Fitting a minibinder to a DUF892 family protein

The surface in question is a mostly helical patch on a DUF892 family protein, where nonpolar side chains lie beside positively charged arginines. A minibinder of 63 residues covers it with two helices.

Target sequence: MPGDAMFQRDYIERLIEECARVLSRALELRRGRQLEPALNQVRQAEEELIGPLRRVLERLEPSSAVEVAGAAQLDRVRMYAALLGEEGLIYHAMQNSASAFLCCRRSLELYAALSLARVQLDQAELEQIHVLMGSLDLSELDERYAQELRRLTTGGRGGSR

Starting binder: MSRRERESIERIAATIADIIAELEAESRHHHHHHHGSDREERERQFLIDHLRPALRRLERALA

Co-folded model of the target and the binder:
């Protein structure tokens, strides 16, 4: 495991940079109502950047998926959660409510599982979580995930003002 | 263990078994035809190695 090329830091950083570029392009395309191109960008990135781990992230209970991914692949779990979230927003813009719900729910579940595993989510991820929570009812999620999402979105107070 | 808890564990175990079988099939195809990258094959093997113990634990919980 240590020294394996598949987990080398510079390789993972390259994937992270590509994911960020894809998300920026997809957001720009979605805001411009080019929804099919936006969807194609995101779905291609899900296939290309996540690798075989995608099978686990798509199908396992979210906390189990995070455990199986392990510390070495948590950046890929974060990338996949972000890509799914954007995919859900694209489907929402297409008025495909069923696909939007499934993508948004899975994205939120993975973010919650990451947070429960002590991954520190960044500002862009927290902003996406806020947007995604507006697209569904948290009662559709397991309560432990819903509770963590509420904590994440209300815990940013800088004190009384 | 409640019926709902047992059914949930059974579904998770079946899902893990299906994922392992799919990954193993991909490994066989890669071996015979060099389809896909060697990095991806190592990633598949890493996942199989972590999924099998998880499956065994769930199977014991159901016994």
């Amino acid at each position: 495991m240590p020294g394996d090329a598949m987990f080398q830091r510079d390789y993972i950083e390259r994937l992270i940079e590509e994911c960020a570029r894809v998300l920026s392009r997809a957001l720009e395309l979605r805001r411009g109502r080019q929804l099919e191109p936006a969807l194609n960008q995101v779905r291609q990135a899900e296939e290309e950047l996540i690798g075989p781990l995608r099978r686990v992230l798509e199908r396992l209970e979210p906390s189990s998926a995070v455990e199986v991914a392990g510390a070495a692949q948590l950046d890929r779990v974060r990338m996949y959660a972000a890509l799914l979230g954007e995919e859900g927003l694209i489907y929402h813009a297409m008025q495909n409510s069923a696909s939007a719900f499934l993508c948004c729910r899975r994205s939120l579940e993975l973010y919650a599982a990451l947070s429960l595993a002590r991954v520190q989510l960044d500002q862009a991820e927290l902003e996406q979580i806020h947007v995604l929570m507006g697209s569904l009812d948290l009662s559709e999620l397991d309560e432990r995930y819903a509770q963590e999402l509420r904590r994440l979105t209300t815990g940013g107070r800088g004190g009384s003002r | 263990m409640s019926r709902r808890e047992r059914e949930s564990i059974e579904r998770i175990a079946a899902t893990i078994a299906d994922i392992i079988a799919e990954l193993e099939a991909e490994s066989r195809h890669h071996h015979h035809h060099h389809h896909g990258s060697d990095r991806e094959e190592r990633e598949r093997q890493f996942l199989i190695d972590h999924l099998r113990p998880a499956l065994r634990r769930l199977e014991r919980a159901l016994a």

All structures and outcomes here are computed rather than measured, so the predicted effects on binding may be mistaken. Each trial alters the working design, the best one so far, and is judged against it.

Problem: How does L51F change binding to the target?

Solution: It sharply erodes predicted binding. Leu51, on the binder's second helix, rests against the target's Val68. With phenylalanine there, no reliable bound arrangement emerges, so the ring may be too bulky or rigid for the space.

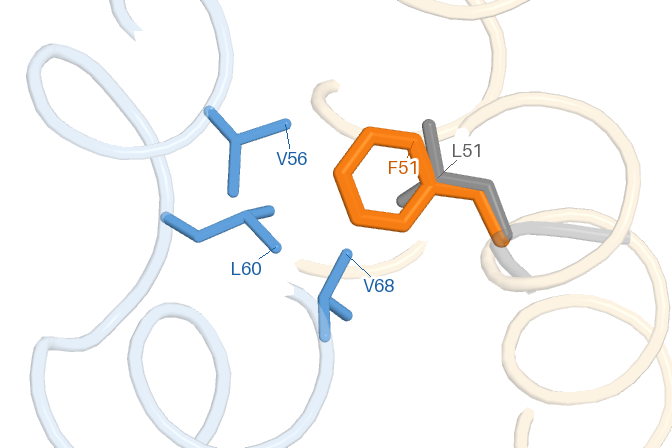
L51F overlaid on the earlier pose near target Val56, Leu60 and Val68, with the old side chain gray, the new one orange and target residues blue. Each close-up shows one of several predicted models, with close polar atoms joined by dashes; the text follows the consensus of the predictions, so the two can differ.

Problem: Is the E26K/R42Y variant an upgrade or a downgrade?

Solution: A large predicted downgrade. Glu26, on the binder's first helix, forms a salt bridge with target Arg55, while Arg42, on the second, grazes target Asp4, Ala5 and Met6. The variant cannot be placed with confidence. Lysine could repel Arg55, but neither swap can be blamed alone.

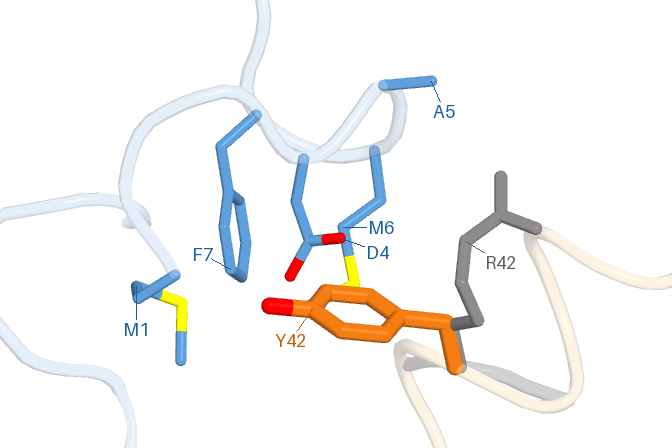
R42Y overlaid on the earlier pose, near target Asp4, Ala5, Met6 and Phe7.

Problem: Should E22D be avoided?

Solution: Not necessarily; it is predicted to be neutral. Glu22, on the binder's first helix, pairs with target Arg55 and Arg59. The shorter aspartate only brushes Arg59, but binder Asp18 picks up a salt bridge to that arginine, which may compensate.

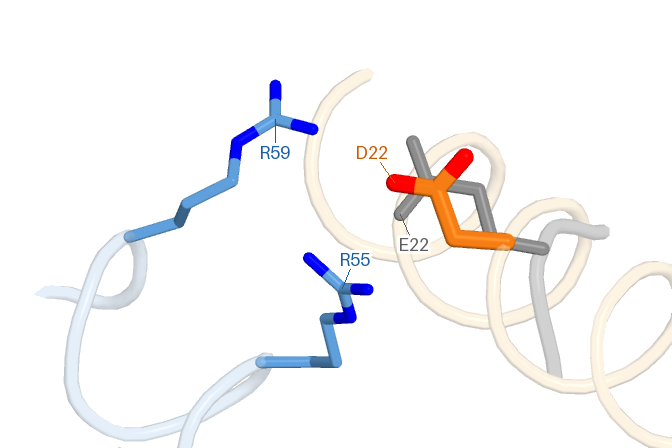
E22D with target Arg55 and Arg59.

Problem: Suppose someone swaps in T15I. Is that an upgrade?

Solution: No, more of a wash in the model. On the binder's first helix, threonine and isoleucine both lie against target Arg59 and Leu60. The greasier side chain finds no new partner.

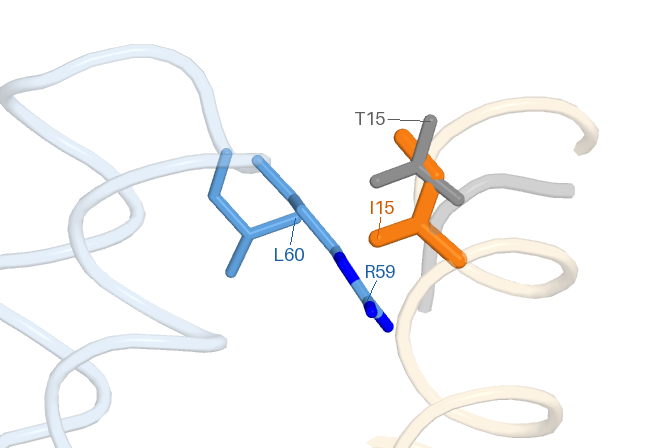
T15I with target Arg59 and Leu60.

Problem: What does F46W do to binding?

Solution: It leaves predicted binding about as is. Phe46, on the binder's second helix, nestles against target Met6 and Phe7. Tryptophan keeps both and reaches Gln73, without clear benefit. The starting binder is still the working design.

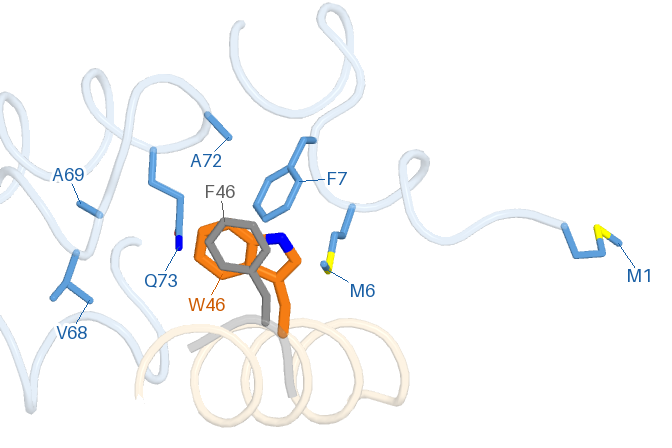
F46W among target Met6, Phe7, Gln73 and their neighbors.

Problem: Is the R42F variant an upgrade or a downgrade?

Solution: A large predicted upgrade, and it becomes the working design. Arg42 only skims target residues 4 to 6, and phenylalanine makes no lasting contact of its own, but the binder settles differently. Its Ile16 moves from target Leu60 to Val68, and its Arg39 and Glu43 gain hydrogen bonds to target Tyr11. Binder Thr15 lets go of target Arg59, and binder Ile19 of Leu60. The benefit seems to come through this repositioning.

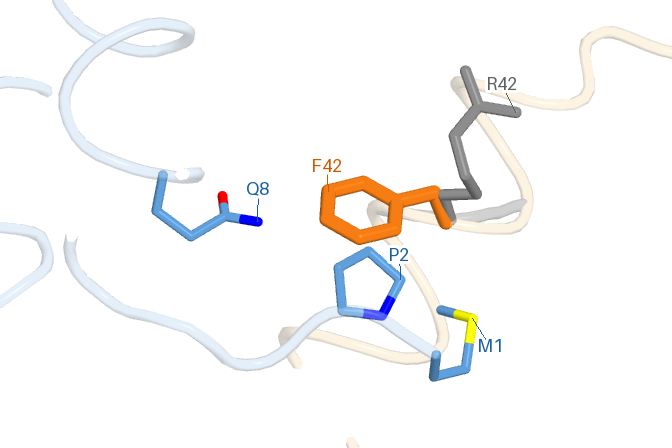
R42F near target Met1, Pro2 and Gln8, with the old binder overlaid on the new pose.

Problem: Should L23S be avoided?

Solution: Yes, predicted binding drops steeply. Leu23, on the binder's first helix, lightly touches target Pro52 and Arg55. Serine makes a hydrogen bond to Arg55, but binder Glu22 loses its salt bridge to that residue and binder Phe46 leaves target Gln8. The new bond looks like a poor trade, and serine also supports helices less well.

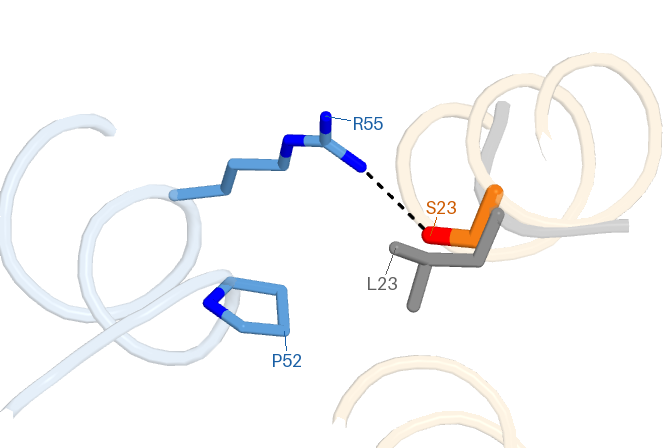
L23S with target Pro52 and Arg55.

Problem: Suppose someone swaps in F42L. Is that an upgrade?

Solution: No, a large predicted downgrade. Neither side chain holds steadily onto the target. Binder Arg39 loses its hydrogen bond to target Tyr11, and binder Phe46 trades target Gln8 for Gln73. Being nonpolar is apparently not enough at position 42.

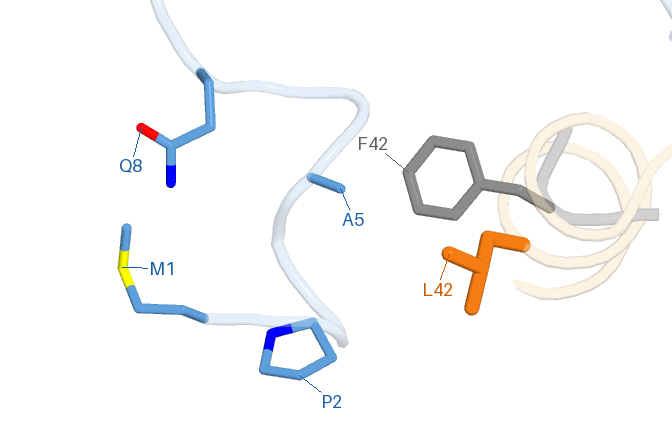
F42L near target Met1, Pro2, Ala5 and Gln8.

Problem: How does I19W/L23W change binding?

Solution: It greatly weakens predicted binding. Binder Ile19 sits against target Arg55, Val56 and Arg59, with binder Leu23 a turn along the helix at the edge of Pro52 and Arg55. With both tryptophans, the model finds no trustworthy fit. Crowding is plausible, though either swap could be responsible.

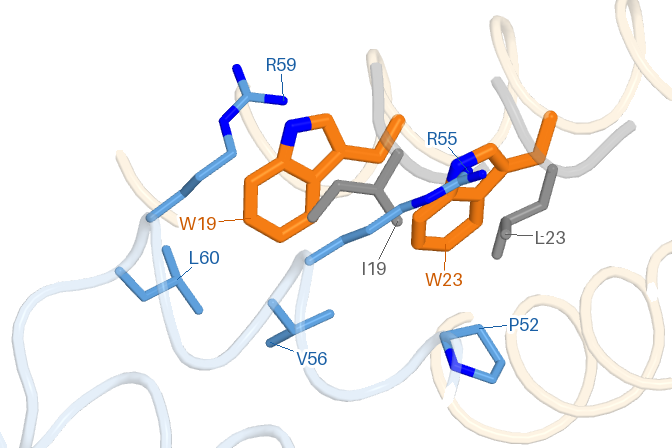
I19W/L23W with target Pro52, Arg55, Val56, Arg59 and Leu60.

Problem: Is the F42Q variant an upgrade or a downgrade?

Solution: A steep downgrade in the model. Glutamine gains a contact with target Met6 that phenylalanine lacks, but the binder slides and several starting contacts return. Binder Ile16 leaves target Val68, and binder Arg39 and Glu43 lose their bonds to Tyr11. Since arginine, leucine and glutamine all trail phenylalanine here, its ring may help set the binder's position.

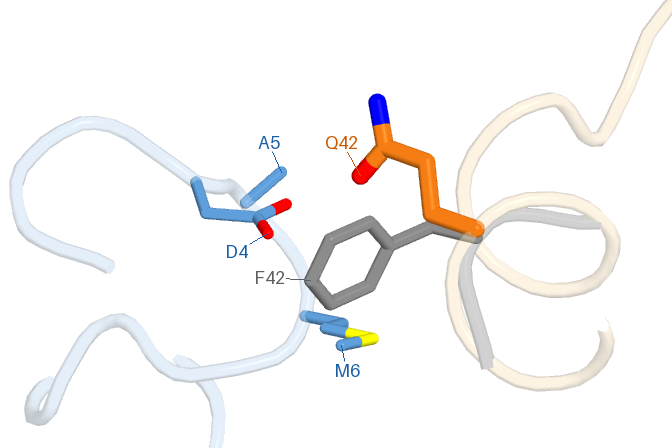
F42Q near target Asp4, Ala5 and Met6, with the old binder overlaid on the new pose.

Problem: Should E26D be avoided?

Solution: Yes, predicted binding falls a long way. Aspartate keeps the salt bridge to target Arg55, but the binder moves. Its Ile16, Ile19 and Arg39 lose contacts with target Val68, Arg55 and Tyr11, respectively. New packing against target Pro52, Leu60 and Val68 does not make up for it. The shorter acid may hold the bridge in a less favorable geometry.

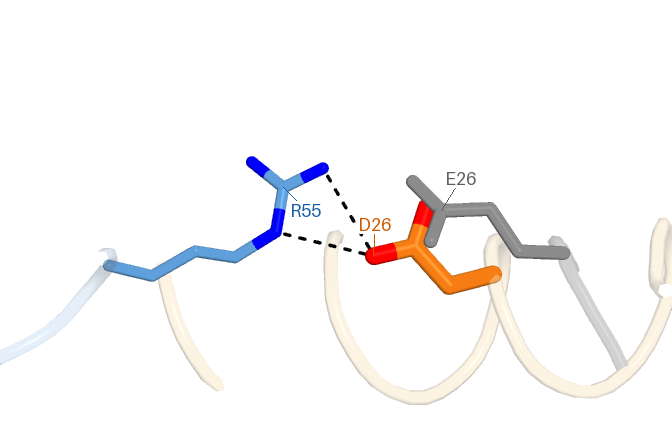
E26D with target Arg55.

Problem: Suppose someone swaps in S8R/T15V. Is that an upgrade?

Solution: Yes, a predicted upgrade, and both swaps join R42F in the working design. On the binder's first helix, Ser8 has no regular partner, whereas the longer arginine reaches a hydrogen bond with target Ser64. Valine keeps Thr15's contact with target Leu60 and adds Arg59. Binder Phe46 also meets target Gln73. Either swap, or both, could account for the gain.

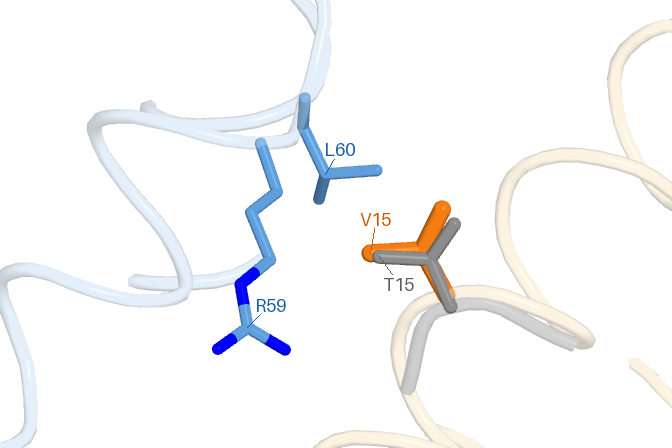
T15V with target Arg59 and Leu60.

Problem: What does L47A do to binding?

Solution: It leaves predicted binding roughly unchanged. Leu47, on the binder's second helix, covers target Pro52 and Leu53, while alanine reaches only Pro52. Other changes may offset the loss: binder Arg8 pairs with target Glu67, binder Leu23 leans on Pro52, and binder His50 replaces Phe46 against Gln73. The working design keeps leucine.

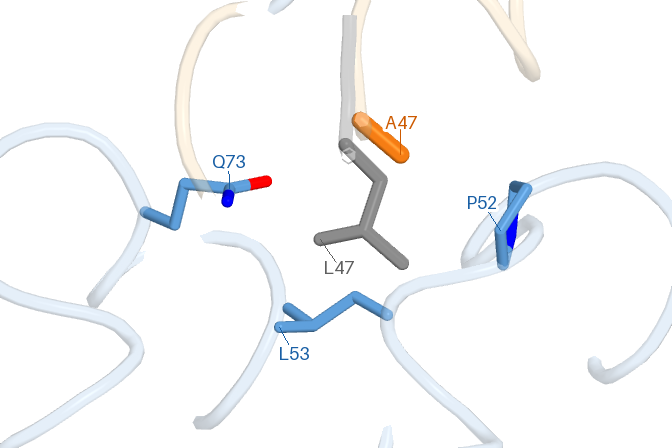
L47A with target Pro52, Leu53 and Gln73.

Problem: Is the P53G variant an upgrade or a downgrade?

Solution: A predicted downgrade. Neither proline nor glycine at this spot on the binder's second helix has a lasting target contact. Even so, binder Arg8 loses target Ser64 and binder Phe46 loses Gln73. Flexible glycine may loosen a backbone shape that proline holds in place.

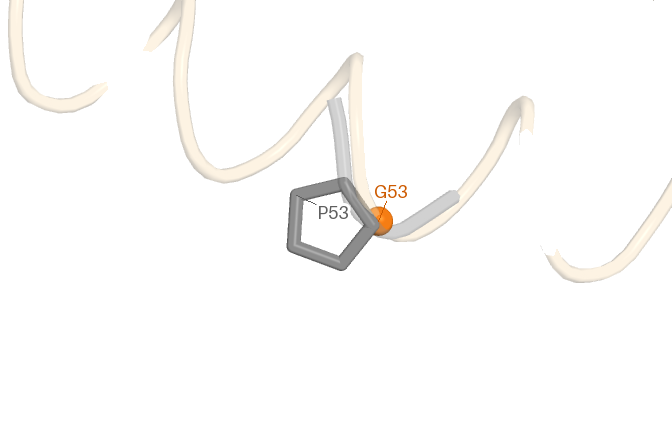
P53G, with no target residue close enough to draw.

Problem: Should R56A be avoided?

Solution: Not necessarily; the modelled effect is neutral. Binder Arg56, on the second helix, does not steadily engage the target, and neither does alanine. Binder Arg8 gains a salt bridge to target Glu67 and binder His50 takes over Gln73 from Phe46, with no net gain. Arginine stays.

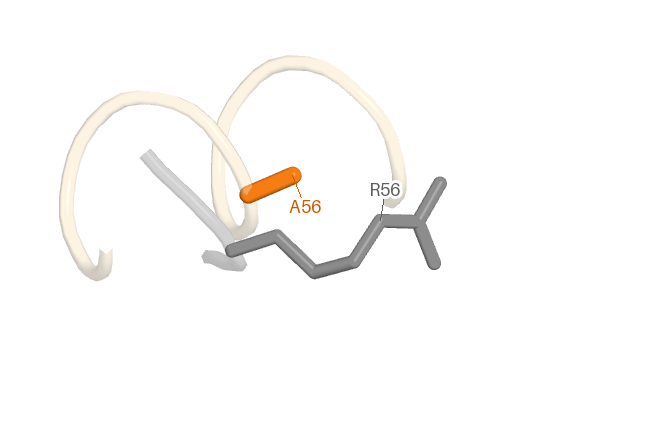
R56A, with no target residue close enough to draw.

Problem: Suppose someone swaps in E26D, now alongside Arg8 and Val15. Is that an upgrade?

Solution: No, a predicted downgrade, though milder than before. Both acids bridge to target Arg55, so the contacts do not explain the loss. Glutamate's extra reach, or its greater preference for helices, may matter.

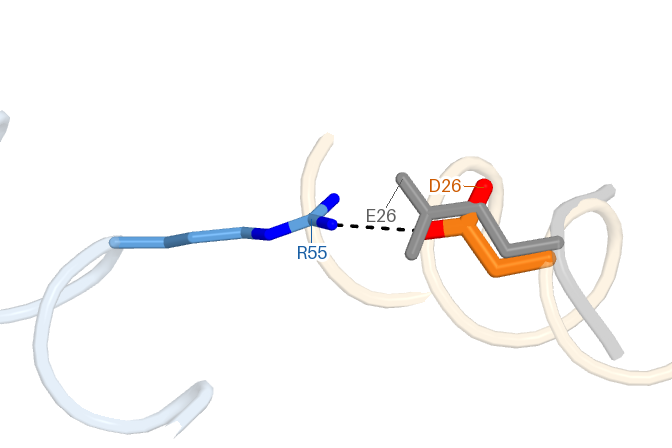
E26D beside target Arg55.

The best design overall is S8R/T15V/R42F, with a confidently modelled interface and far better predicted binding than the start.

Final binder: MSRRERERIERIAAVIADIIAELEAESRHHHHHHHGSDREEFERQFLIDHLRPALRRLERALA

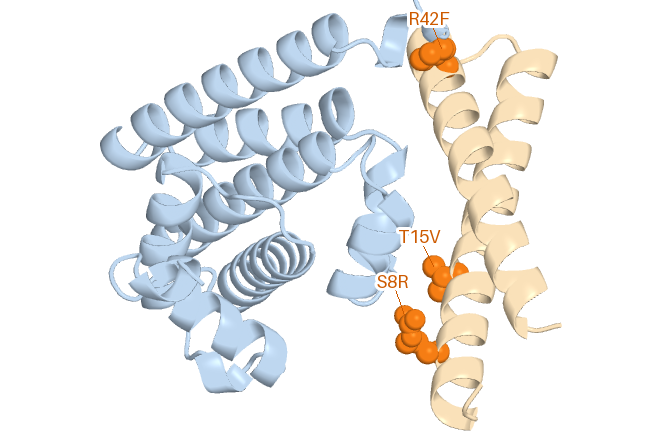
The final complex, with the target pale blue, the binder pale orange and the changed side chains as orange spheres.

So what does this target want? The predictions favor moderately sized nonpolar side chains through the middle of the interface. Binder Ile12, Val15, Ile16 and Ile19 cover the target from Arg55 to Val68, while binder Leu47 and Leu51 meet target Pro52, Leu53 and Val56. Position 47 tolerates alanine, and position 46 takes phenylalanine or tryptophan.

Around that core, they favor acids facing target Arg55 and Arg59, with glutamate preferred at binder position 26 and more latitude at 22. Binder Arg39 and Glu43 bond to target Tyr11, Glu43 also pairs with Arg76, and binder His50 bonds to the backbone of Val68 and Ala69. Phenylalanine at binder position 42 is the clearest single gain, and in the final model it rests on target Pro2 and Phe7. Arg8, reaching target Ser64, is favored as a pair with Val15.

The predictions argue against phenylalanine at binder position 51, paired tryptophans at 19 and 23, serine at 23, aspartate at 26, leucine or glutamine at 42, glycine at 53, and the E26K/R42Y combination. They also suggest that an added contact is worth little if it costs the binder its fit elsewhere.